Mutating a minibinder against an Rrf2 family regulator

The target is an Rrf2 family transcriptional regulator from Bacteroidota.

Target sequence: MFSKACEYGIRSTILILLHSLHGTRISLCDIAREIESPEAYTAKILQILVKSHLIKSIKGPHGGFEIDRHQLDTMRLEDIVRAIDGNRLITQCCMGLPDCNDENPCPAHRKYKSVKEELKNMLEQTTVYELAIGYEMGLGILKQQHNPIQKS

Starting binder sequence: HHEDDEGLSPEGRRFRRVMRAYERFARQNLDQLARAESPEDRARLERMAEILNRIMQRVFRRMGLSDERWAEEQRFNRAFFARVREIARRQAAQ

Computed backbone of the complex, before any changes:
């Protein structure tokens, strides 16, 4: 599923977008605290997102991270996943066979292809803005991104 | 009618929290829309209002609201979009 780096990257980007909607920036320290991730690990993830031009790092006393206004309604979940993990999630064979493709299919290839297409569509159609609204409305908690053991 | 707003259940407190967040997003959207000076910024803010509405409808449907709380949400939603349209009309007349 999503890597741990992607999970933290998505949660961090949601926080940054919420602050950008309100005209403010959020610091590395505040992000790390809110998502309950080590500051050093969070910094590495944020650097990837900066290098991918998804977020900006602003230095100085009013600095922090922000998202440019032109990206506020258009940034997709796919953009974050691609920046951190590339397209591996949607191109990888479910059996781990390196030569599996439409011309040389493994036994599960056709069935798994439909699942990958749905995943690809979800990533492309989900904006970070709509996830940020859902977070503020209590649909998810950025600190609690794991299922309880009793639930599973 | 059973209980005052002051004696809210856990679900009532959740509804208040969600409504306050909706009001905050809507107010900020309207403030930015009123100050928008380019067609691109205006179109973006209108799309964001539409997305906000779609998400809020989904959230409230999942909460199992009473008729009274649905009526409150509907009154707010109507006022919000009436204001969006009013601002858009004023800007088109400029």

Every structure and binding effect described here is a computer prediction, not a measurement.

What does R44D do to the starting binder? Predicted affinity decreases. R44, in helix 2, rests against target R69 and D73, despite sharing a positive charge with R69. The candidate has no reliable pose, but aspartate may be too short to keep that packing and may repel D73.

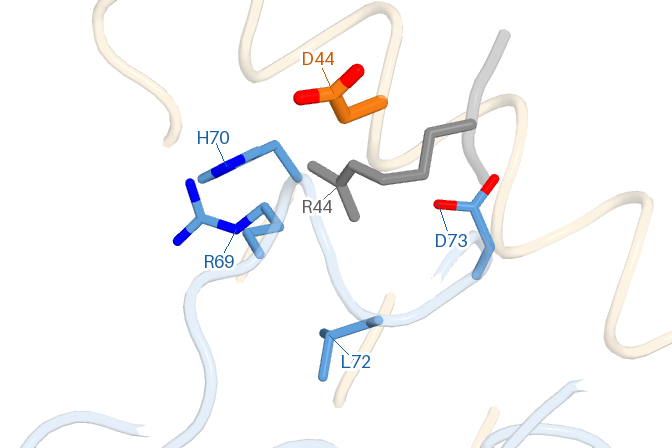
R44D beside target R69, H70, L72 and D73, with the old side chain gray, the new one orange and target residues blue. The close-ups each come from a single predicted structure, whose polar contacts are dashed; the text goes by what most predictions agree on, which may be fewer bonds.

How does Q28L+R44L+L52E fare? It gives a predicted loss, with no dependable pose. In the incumbent, the best design so far, Q28 of helix 1 hydrogen-bonds to target H22, and L52 of helix 2 touches target I133. Removing that bond, putting a charge against isoleucine or replacing R44 could each be responsible.

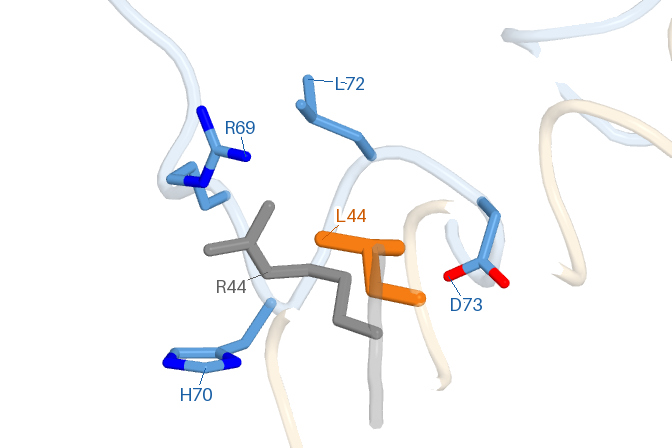
R44L with target R69, H70, L72 and D73.

What follows from M48N? Predicted affinity falls. M48, in helix 2, lies against target L72, D73 and Y129 and makes a backbone hydrogen bond to Y129. The candidate's placement is uncertain, but a short, polar asparagine probably cannot fill the space that methionine occupies.

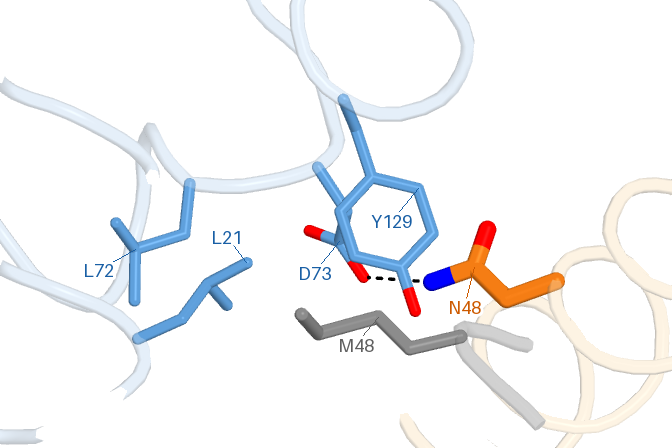
M48N among target L21, L72, D73 and Y129.

What happens with F25M+M48A+I55V? The predicted loss is large, and no clear pose emerges. Binder F25, in helix 1, covers target L18, L21, I133, E136 and M137, while I55, in helix 2, meets target E130 and I133. All three mutations reduce hydrophobic bulk, which suggests poorer packing, though their shares cannot be separated.

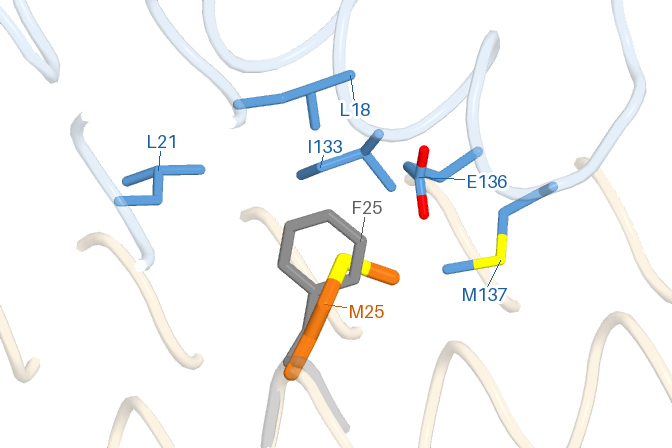
F25M laid onto the earlier design's pose, with target L18, L21, I133, E136 and M137.

How does R47E+L52V+R62M, all in helix 2, compare? Predicted affinity decreases sharply, leaving no trustworthy pose. Binder R47 forms a salt bridge with target D73, which glutamate would be expected to repel, and V52 may fall short of target I133. Binder R62 has no stable contact to lose, although its mutation could still contribute.

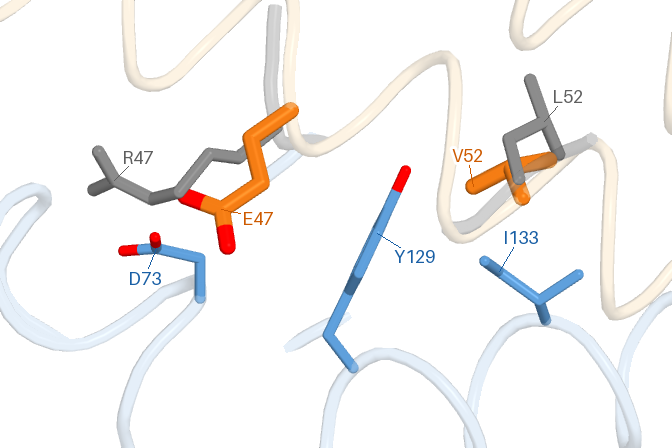
R47E+L52V laid onto the earlier design's pose, with target D73, Y129 and I133.

And F25L+R47Q+I51Q? This candidate shows a large predicted loss and cannot be placed with confidence. It gives up the aromatic ring at 25, the charge facing target D73 and the helix 2 isoleucine that leans on target Y129. Any of these could matter.

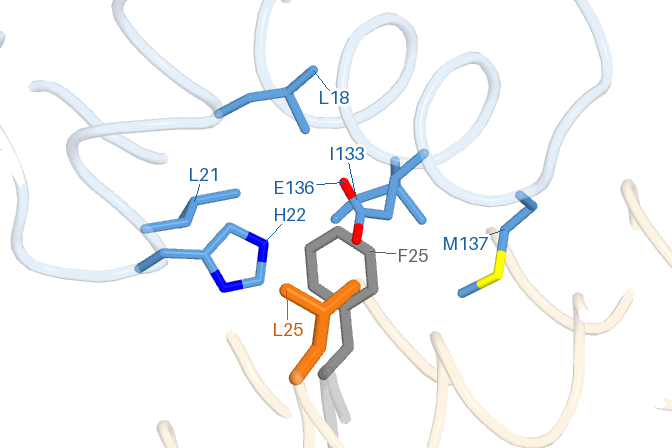
F25L with target L18, L21, H22, I133, E136 and M137.

What is the effect of R54M? Predicted affinity is about unchanged, so the incumbent stays. Neither side chain at this helix 2 position holds a steady contact with the target. Elsewhere, binder R14 and V18 come to touch target I141, without evident benefit.

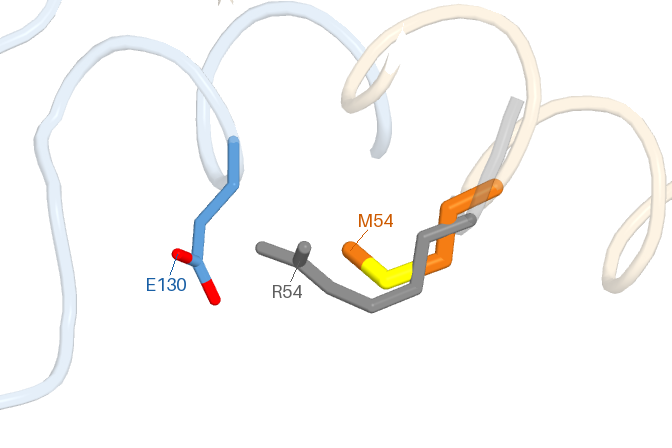
R54M with target E130.

What does R47S do alone? It brings a predicted loss. Serine is neutral and short, so it cannot keep the salt bridge to target D73. The new pose is unresolved, but this single mutation suggests that the bridge is valuable.

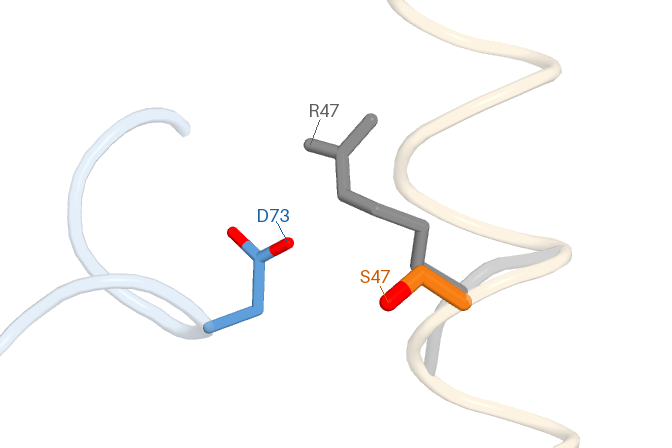
R47S with target D73.

How does I51Y turn out? Predicted affinity decreases. Isoleucine here sits against target Y129, and the much larger tyrosine may crowd that contact, although there is no reliable pose to confirm it.

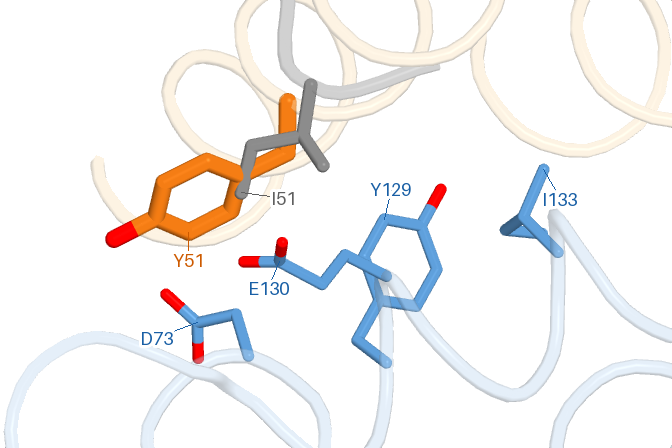
I51Y near target D73, Y129, E130 and I133.

What about I51T? It yields a predicted gain and becomes the incumbent. Threonine keeps the contact with target Y129, while binder Q28 loses its hydrogen bond to target H22 in this model. These contacts do not explain the gain. One possibility is that a small, branched, partly polar residue suits a site beside target E130.

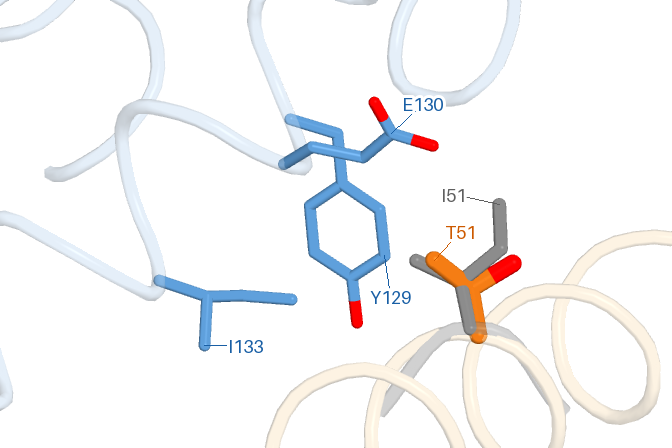
I51T near target Y129, E130 and I133.

With T51 in place, what does F25Y do? Predicted affinity increases, and the mutation is carried forward. The ring still meets target I133 and E136, but trades L18, L21 and M137 for H22 and adds a hydrogen bond to E136. Binder T51 also comes to touch target E130. Tyrosine plausibly helps by combining ring packing with a polar partner for the glutamate.

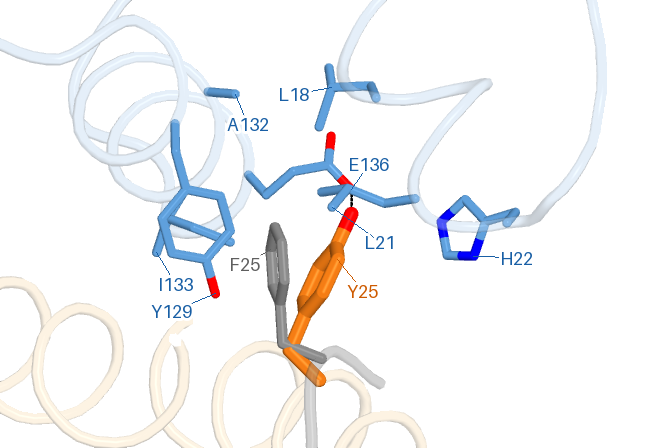
F25Y among target L18, L21, H22, I133 and E136.

Does Y22F change anything? The result is a predicted loss. Binder Y22, in helix 1, lies against target M137, whereas phenylalanine only grazes it. The hydroxyl may help position the ring, though it makes no modelled hydrogen bond to the target.

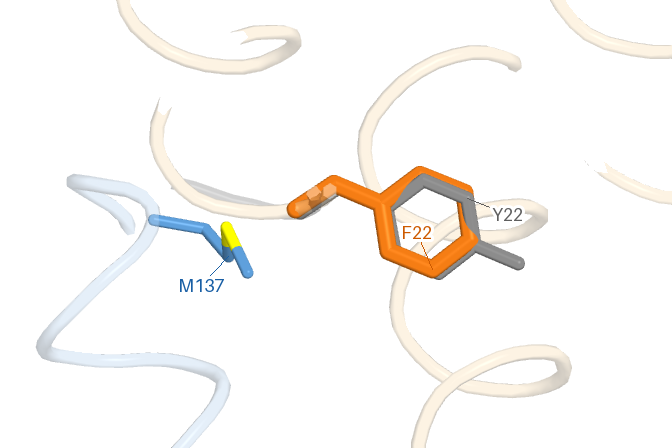
Y22F with target M137.

What comes of Y25R+M48I+T51Q? Predicted affinity drops steeply, and the pose becomes uncertain. Three contact sites change together: binder Y25 at target H22, I133 and E136, binder M48 at target D73 and Y129, and binder T51 at target Y129 and E130. This candidate alone cannot show which is at fault.

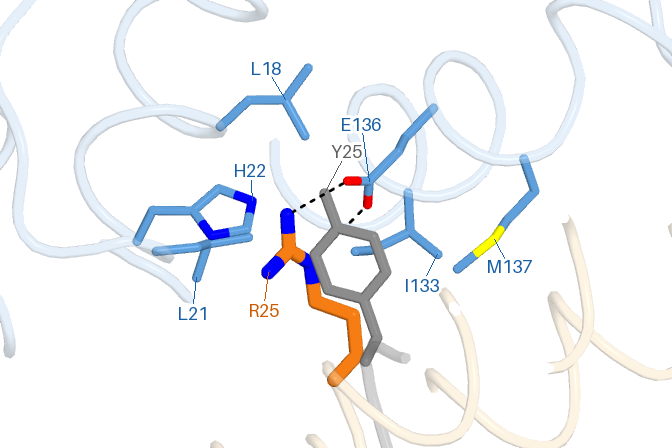
Y25R from the combined candidate, with target L21, H22, I133 and E136.

And Y25R by itself? Predicted affinity holds about level, and Y25 stays. Arginine lies along target L21, H22, I133 and E136, hydrogen-bonds to H22 and forms a salt bridge with E136, while binder Q28 loses a hydrogen bond to the target L21 backbone. Like tyrosine, it offers both packing and a polar tip. The preceding loss therefore probably involves M48I, T51Q or an interplay among the mutations.

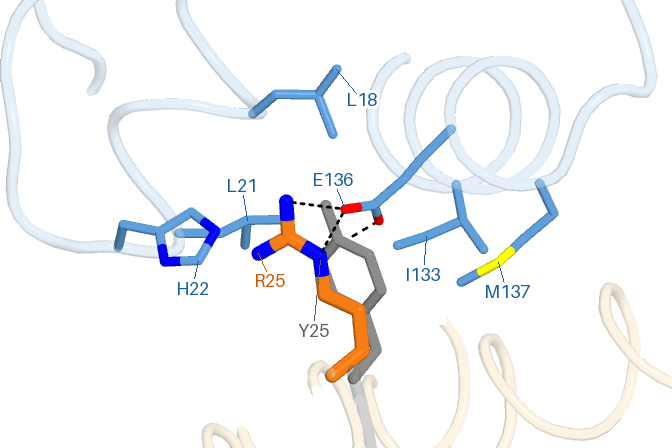
Y25R alone, with target L21, H22, I133 and E136.

How does Q28I+Q74R+N77S perform? There is a predicted gain, and all three mutations join the incumbent. Before the change, binder Q28 is modelled with hydrogen bonds to target H22 and the L21 backbone; isoleucine instead presses against H22. Binder positions 74 and 77, in helix 3, have no lasting target contact before or after. Nonpolar packing on the histidine is a plausible cause, but no candidate isolates it.

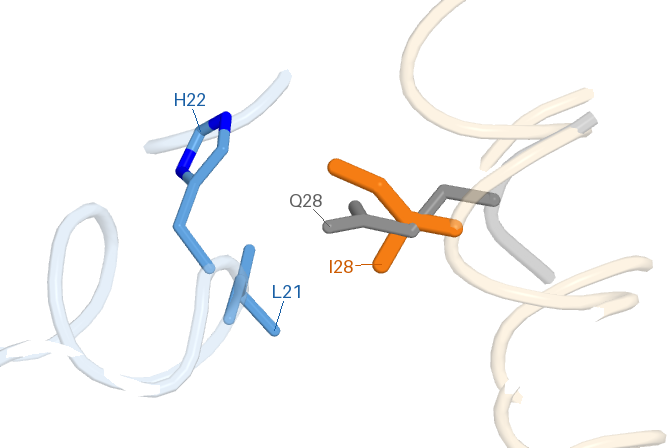
Q28I with target L21 and H22.

What does I55V do? It makes little difference to predicted affinity and is not adopted. Valine reaches target E130 and I133 just as isoleucine does, so the extra carbon seems dispensable. This hints that the earlier F25M+M48A+I55V loss owes more to its other mutations, though the background differs.

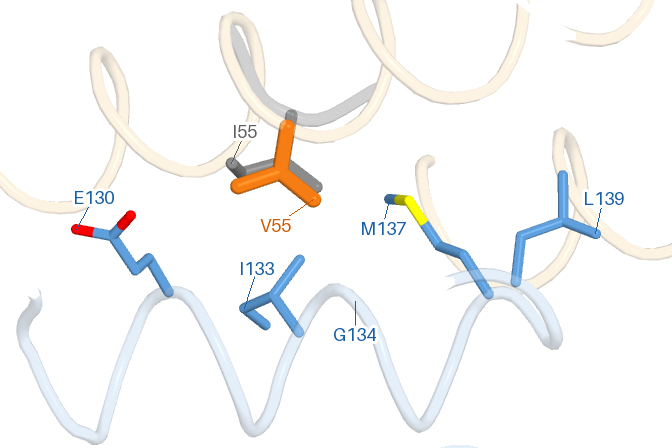
I55V near target E130, I133, G134, M137 and L139.

How about G12E? The predicted effect is roughly neutral, and the incumbent remains. Neither residue at this helix 1 position engages the target consistently, which probably explains why the added charge is tolerated.

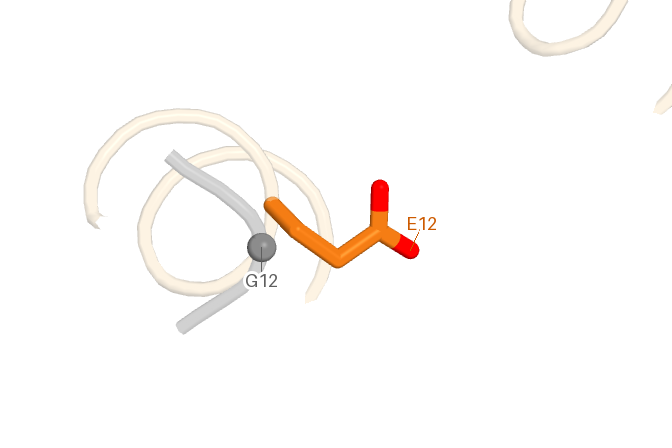
G12E, with no target residue close enough to be drawn.

What results from A21G? Predicted affinity decreases. Binder A21, in helix 1, only brushes target E136 and M137, and glycine brushes M137 alone. Yet binder V18 and Y22 both lose their packing against M137, even as binder Y25 gains it. Glycine favors helices less than alanine does, so it may loosen the segment that presents these side chains.

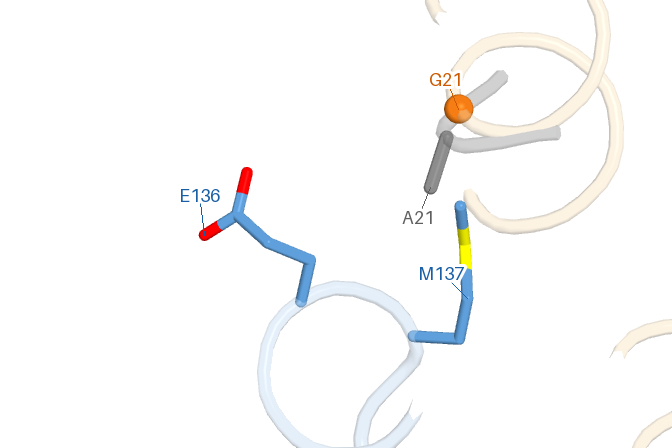
A21G with target E136 and M137.

The best design overall carries F25Y+Q28I+I51T+Q74R+N77S. It shows a large predicted gain over the start and has a confidently modelled interface.

Final binder sequence: HHEDDEGLSPEGRRFRRVMRAYERYARINLDQLARAESPEDRARLERMAETLNRIMQRVFRRMGLSDERWAEERRFSRAFFARVREIARRQAAQ

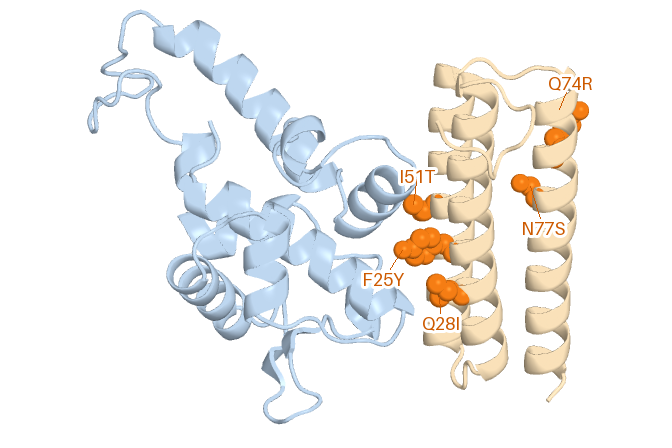
The final complex, with the target pale blue, the binder pale orange and the side chains that differ from the start as orange spheres.

The predictions favor two binder helices that cover the target's hydrophobic residues and pair with the charges around them. On helix 1, position 25 does best with a side chain that both packs on target I133 and bonds to E136, as tyrosine and arginine do. Binder V18 and Y22 cover target M137, apparently supported by alanine at 21. Binder I28 meets target H22, though its benefit is seen only in combination. Binder R24 pairs with target E136, and binder Q32 bonds to the target L21 backbone, both untested by mutation.

On helix 2, the predictions favor methionine at 48 against target L72, D73 and Y129, a small threonine at 51 beside Y129 and E130, and arginines at 44 and 47 near D73. Binder D41 pairs with target R69. Binder L52, I55, M56 and V59 extend the nonpolar surface across target I133, M137 and L139, with valine serving about as well at 55.

The changes to avoid, as predicted, are aspartate at 44, serine at 47, asparagine at 48, tyrosine at 51, phenylalanine at 22, glycine at 21, and trimming several packing residues at once.